Biochemist: How does a nanobody grip a greasy helix face bordered by polar and charged loops? That is the problem posed by this HTH marR-type domain-containing protein.

The target is: MTIPRFDELIHPSTRLTLVSTLAAVEWAEFAALRDRLEMSDSALSKQLSTLEEAGYVLSERRSNGRRRTVRVRLTDDGRAAFDGHVAALQAILEAARAPISVDD

The starting nanobody is: QVQLVESGGGLVQAGGSLRLSCAVSGRTSGTIIIGWFRQAPGKEREFVATIIEPIGMILYADSVKGRFTISRDTAKNMVFLQMNSLKIEDTALYYCAVLREIPGPSPDDFPLEFYWGQGTQVTVSS

Co-folded model of the target and the binder:
């Protein structure tokens, strides 16, 4: 059972999308993530740095012969934060009362 | 401002199907959630089916899982609810709704605001 916790770091649409993408895989290559999200190298690096400072993602350098690559994963803390944020959005939905013509 | 117009409601026999449509217009930037709520006479409004827009995640109320399907046509700015295997208990006024993140007075404050349509009536008969 996931305890709802609205996470202001994950809430912005760019970081929500990035974290959601990482939650669907074990590891993502930096280049693949950049291309999927249609971001520049610098924009993606900045977003990942923000998440890494919070302890939500981890970057790992890899060597595969002649190339160095970076792969990225969601940490256990990052996964818990994502799940908690989704649960918080769901709680908002379940608490919503329409302001339109309610006789209650 | 966001404007939401529902259509597709009506009278249908139990076990039947209906498809609801919602046309979305106006200021839609910052949309976090779009979807459907319902309110039966004498009851509180309840969540039915929604999409978390930035990530495409779909959430259903337990009472409709397996029977209702939400979908989105972003090119036409429409959201749909396919309702199958309708039960008398599904009788309600169905509202399209949007939850938007609104620029707040502080750069660290992103208030959330719901926008609602007028609703479309679904009546399920035995």

Structural biologist: Its three CDR loops and part of its framework cover the site. Structures and outcomes here all come from prediction, not measurement. Numbering is sequential along each chain, without an antibody scheme, and each variant is compared with the template, the best design so far.

Biochemist: Take Ile33 to Phe, Thr50 to Lys and Glu101 to Thr. The first two positions rest on target Leu93, while Glu101 grazes target His11.

Structural biologist: This is expected to be a much weaker binder, and it has no reliable pose. Extra bulk and charge beside a leucine could be responsible, but the mutations aren't separated.

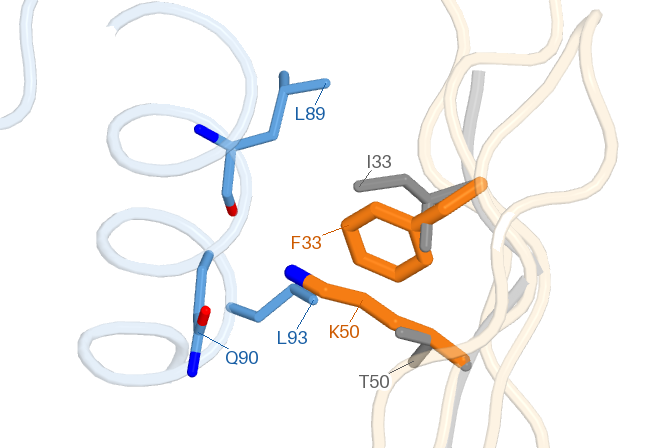
Ile33 to Phe and Thr50 to Lys, overlaid on the earlier pose, with old side chains gray, new ones orange, and target Leu89, Gln90 and Leu93 blue. In every panel, a dashed line is a polar contact in that particular model; the text follows the consensus of the predictions, so the two can differ.

Biochemist: What about Ile52 to Met with Leu112 to Phe? Ile52 in CDR2 touches target Leu89, and Leu112 in CDR3 touches target Phe6.

Structural biologist: Predicted binding is far weaker, and the placement is uncertain. Both replacements are hydrophobic, so shape may matter at one or both positions.

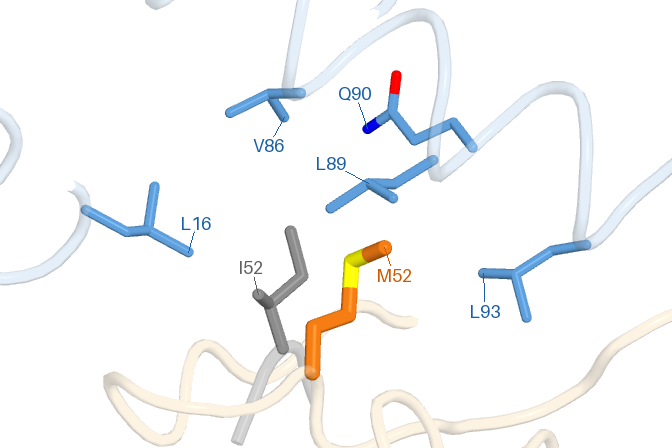
Ile52 to Met near target Val86, Leu89 and Leu93.

Biochemist: CDR3's Phe114 lies against target Ile92, Leu93 and Ala96. What does Phe114 to Pro do?

Structural biologist: It is expected to give a stronger binder, which becomes the template. Proline only brushes target Leu93, but the nanobody shifts: its Ile33 gains target Leu89 and Gln90, while its Glu44 loses a salt bridge to target Arg97. Proline's restricted backbone may favor this different seating.

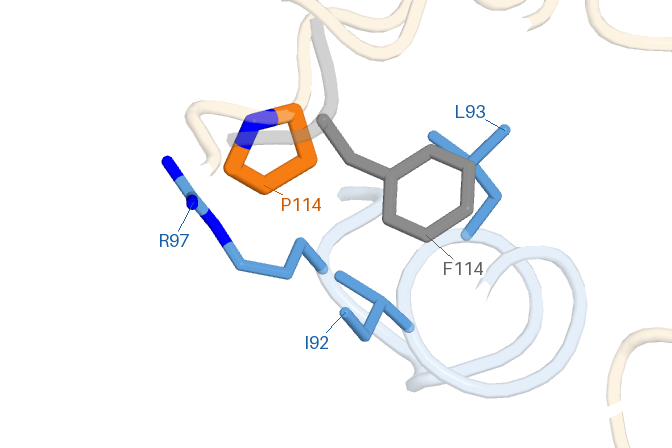
Phe114 to Pro beside target Ile92, Leu93 and Arg97, with the old binder overlaid on the new pose.

Biochemist: And Pro114 to Met, at that light contact with target Leu93?

Structural biologist: A much weaker binder is expected, with no dependable pose. Flexible methionine perhaps offers neither proline's constraint nor phenylalanine's flat packing surface.

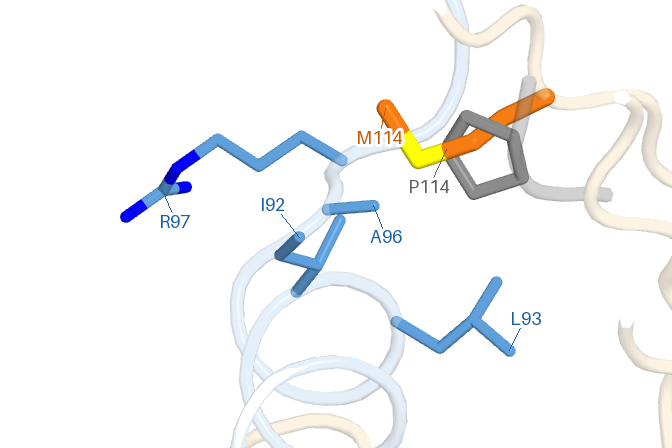
Pro114 to Met near target Ile92, Leu93 and Ala96.

Biochemist: Ile55 in CDR2 sits on target Ser20. How does Ile55 to Tyr fare?

Structural biologist: It is expected to bind more weakly. Tyrosine keeps that contact and reaches target Thr21, but the pose moves and framework Arg45 leaves target Glu94. Fitting the ring may cost packing elsewhere.

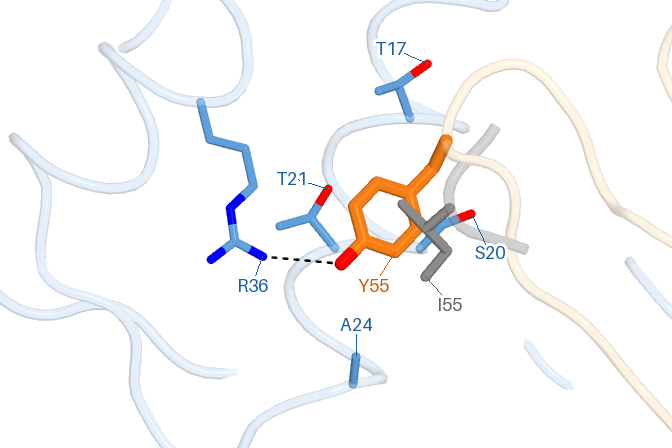
Ile55 to Tyr near target Thr17, Ser20 and Thr21.

Biochemist: Consider Ile32 to Thr with Phe110 to Leu. Ile32 in CDR1 touches target Leu89, and the backbone of CDR3's Phe110 hydrogen-bonds to target His11.

Structural biologist: On this template, the pair is expected to make a far weaker binder. Without a trustworthy pose, the contacts can't explain why.

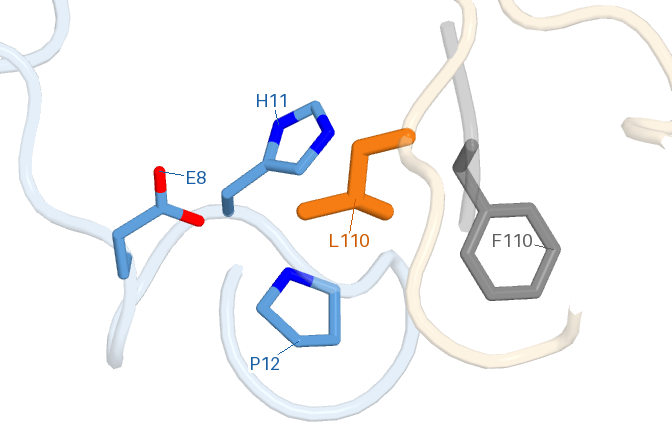
Phe110 to Leu, overlaid on the earlier pose, near target Glu8, His11 and Pro12.

Biochemist: What of Ile33 to Thr, Ile52 to Gln and Pro114 to Leu? Ile33 meets target Leu89, Gln90 and Leu93, Ile52 meets target Val86, and Pro114 skims target Leu93.

Structural biologist: Expected binding falls sharply, and no clear pose emerges. Making two hydrophobic contacts polar could hurt, as could losing the proline.

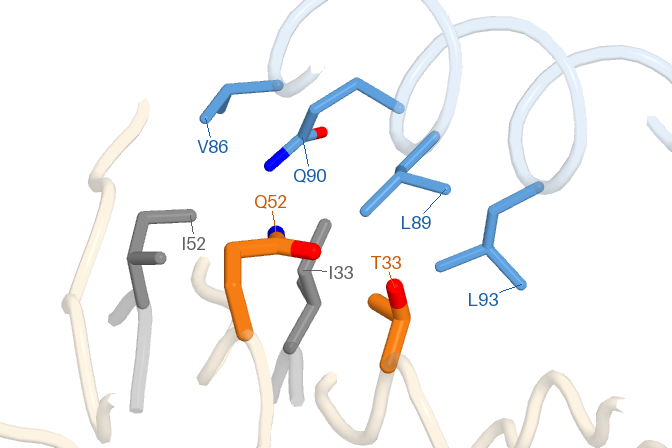
Ile33 to Thr and Ile52 to Gln near target Val86, Leu89, Gln90 and Leu93.

Biochemist: From the same template, take Ile33 to Leu, Pro111 to Glu and Pro114 to Phe. Positions 33 and 114 touch that helix, while Pro111 has no lasting contact.

Structural biologist: This is expected to be a stronger binder, and all three mutations are carried forward. The pose shifts, Phe114 regains target Ile92, Leu93 and Ala96, and Leu33 rests on target Leu93. Glu111 finds no steady partner. The ring may work better in this new company, though this variant can't apportion credit.

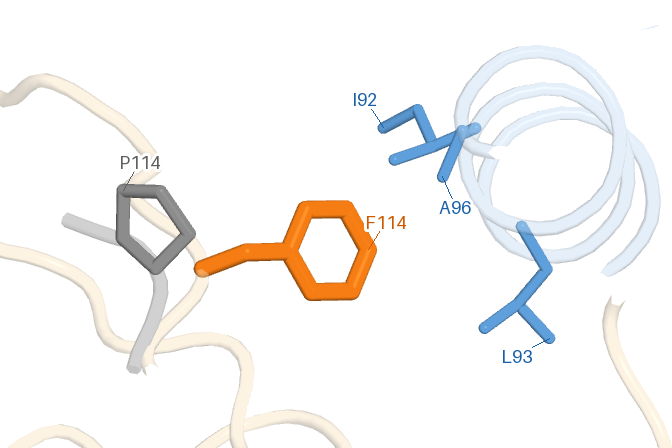
Pro114 to Phe beside target Ile92, Leu93 and Ala96, with the old binder overlaid on the new pose.

Biochemist: How about Met57 to Trp with Leu112 to Ile? CDR2's Met57 contacts target Phe82 and Val86, and Leu112 contacts target Phe6.

Structural biologist: The prediction is a much weaker binder that can't be placed reliably. Tryptophan may be too large, or isoleucine's branch near the backbone may fit poorly.

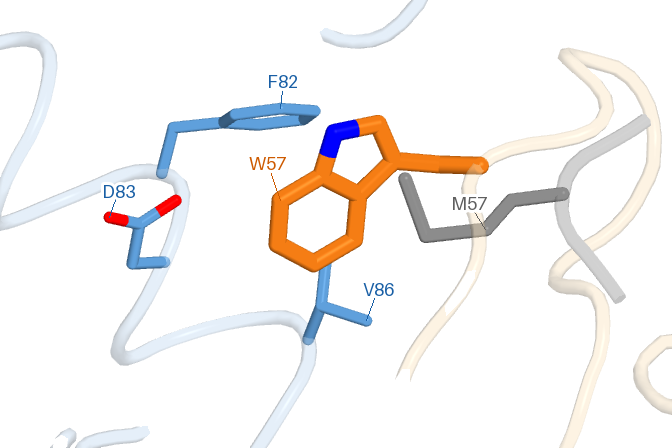
Met57 to Trp near target Phe82, Asp83 and Val86.

Biochemist: In CDR3, Glu101 now hydrogen-bonds to target His11, and Phe110 lies against target Phe6 and His11. What follows from Glu101 to Trp with Phe110 to His?

Structural biologist: Far weaker binding is expected, with the pose unresolved. Losing the carboxylate that partners the histidine is one plausible cause, and a more polar ring at 110 is another.

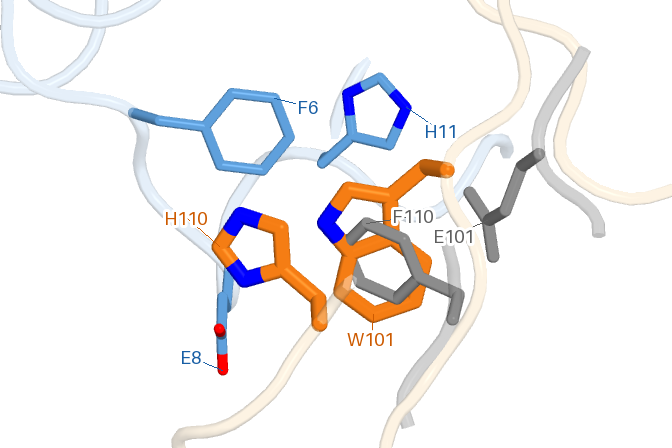
Glu101 to Trp and Phe110 to His near target Phe6, Glu8 and His11.

Biochemist: And Ile52 to Tyr, Phe110 to Leu and Leu112 to Tyr? Ile52 touches target Leu89, the other two share target Phe6, and Phe110 also meets target His11.

Structural biologist: That variant is expected to be a much weaker binder and lacks a credible pose. The tyrosines might crowd spaces suited to smaller aliphatic groups.

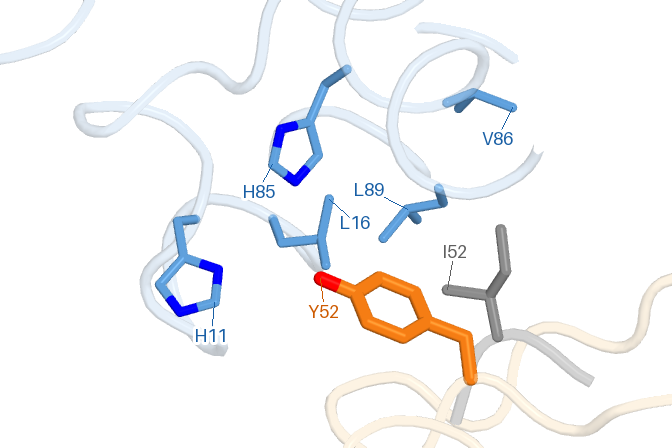
Ile52 to Tyr near target Leu16, Val86 and Leu89.

Biochemist: Leu33 leans on target Leu93. What happens with Leu33 to Gly?

Structural biologist: Predicted binding weakens greatly. Glycine makes no steady contact, although the nanobody's Leu112 picks up target Ile92. Removing the side chain probably leaves a gap over the helix and may loosen CDR1.

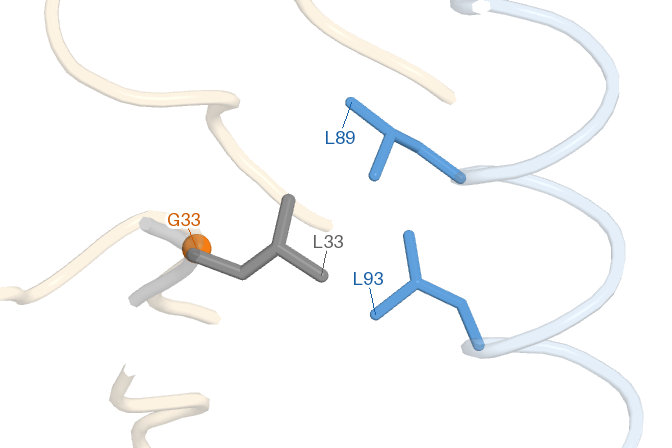
Leu33 to Gly near target Leu89 and Leu93.

Biochemist: What do Ile32 to Thr and Phe110 to Leu do on the current template? Both positions touch target His11, and Phe110 also touches target Phe6.

Structural biologist: Here a stronger binder is expected, and it becomes the template. Leu110 contacts target Phe6, Glu8 and His11. Thr32 has no steady contact, but its neighbor Thr31 gains hydrogen bonds to the target backbone at His11 and Ser13, perhaps outweighing some lost CDR2 packing. The same pair fares badly with Ile33, Pro111 and Pro114 in the nanobody, so its effect depends on the background.

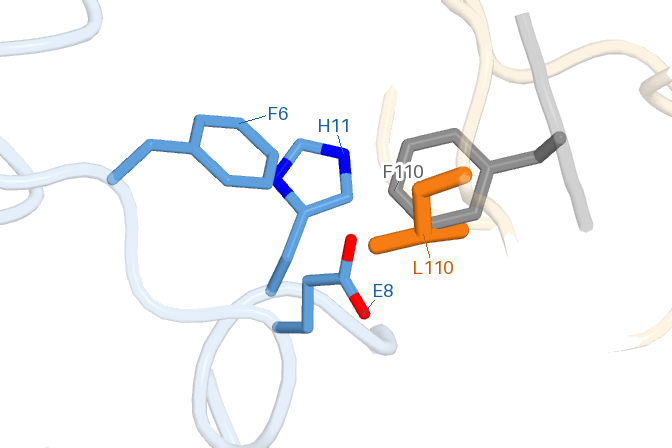
Phe110 to Leu near target Phe6, Glu8 and His11.

Biochemist: Phe114 still covers target Ile92, Leu93 and Ala96. How does Phe114 to His compare?

Structural biologist: It is expected to be a weaker binder. Histidine just grazes target Ala96, the pose shifts, and the nanobody's Leu110 loses target His11. A polar ring probably suits this patch less well, and it lacks proline's backbone constraint.

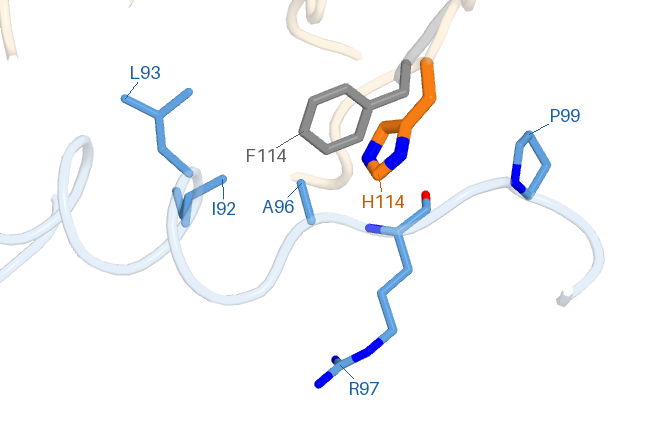
Phe114 to His near target Ile92, Leu93 and Ala96.

Biochemist: Leu33 now touches target Leu89 and Leu93. What about Leu33 to Ile?

Structural biologist: Weaker binding is predicted. Isoleucine touches the same two leucines, so the contacts don't explain it, but this does isolate a preference for leucine in this template.

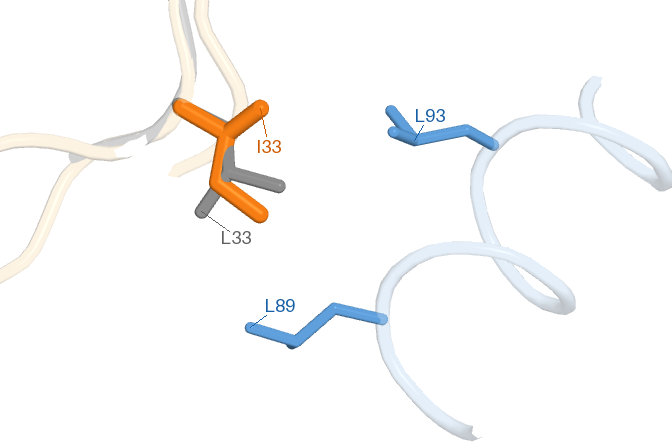
Leu33 to Ile near target Leu89 and Leu93.

Biochemist: Gly30 in CDR1 lightly touches target Ser13. What does Gly30 to Asn do?

Structural biologist: A far weaker binder is expected. Asparagine has no stable contact, the pose moves, and the nanobody's Thr31 loses its hydrogen bonds to the target backbone. Glycine may permit the loop shape those bonds need.

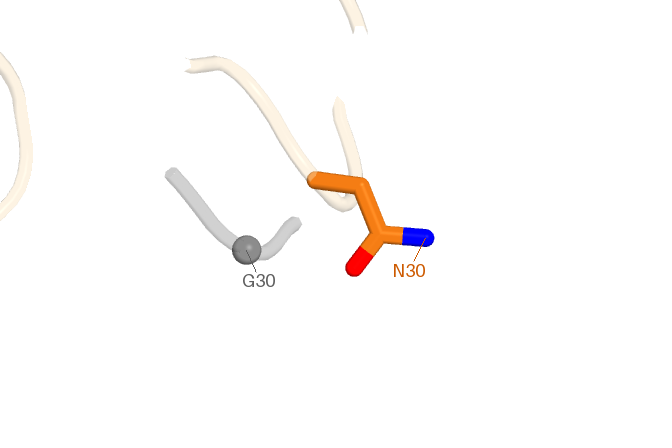
Gly30 to Asn, with the old binder overlaid on the new pose and no target residue near enough to draw.

Biochemist: Which design comes out best overall?

Structural biologist: The one carrying Ile32 to Thr, Ile33 to Leu, Phe110 to Leu and Pro111 to Glu. It is expected to be a much stronger binder than the start, and its interface is predicted with confidence.

Its sequence is: QVQLVESGGGLVQAGGSLRLSCAVSGRTSGTTLIGWFRQAPGKEREFVATIIEPIGMILYADSVKGRFTISRDTAKNMVFLQMNSLKIEDTALYYCAVLREIPGPSPDDLELEFYWGQGTQVTVSS

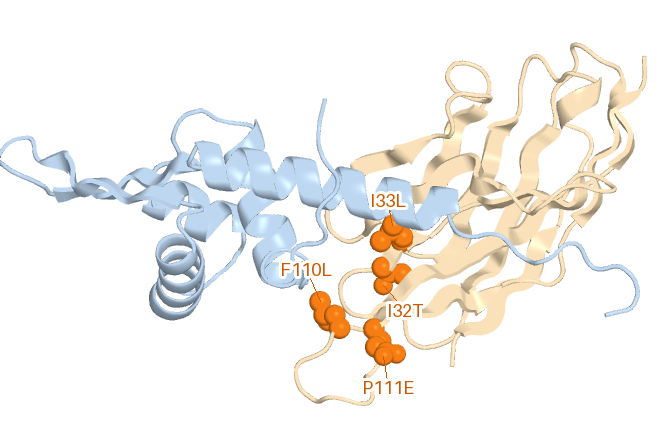
The whole final complex, with the target pale blue, the binder pale orange and side chains that differ from the start as orange spheres.

Biochemist: So what does this target want from a binder?

Structural biologist: The predictions favor closely fitted hydrophobic cover for the helix around target Leu93: leucine at nanobody position 33 and phenylalanine at 114, supported by Phe37, Phe47 and Thr50. Proline at 114 suits an alternative seating. In CDR2, Ile55 covers target Leu16, Thr17 and Ser20, while Met57 covers target Phe82 and Val86.

At the target's loop, they favor the nanobody's Leu110 and Leu112 against target Phe6, and its Thr31 hydrogen-bonding to the target backbone, with glycine kept at 30.

They disfavor stripping the side chain from nanobody position 33, methionine or histidine at 114, and tyrosine at 55. Bulkier residues at 50, 52, 57, 101 and 112 also look risky, though that evidence comes only from combined mutations, whose effects can reverse on another template.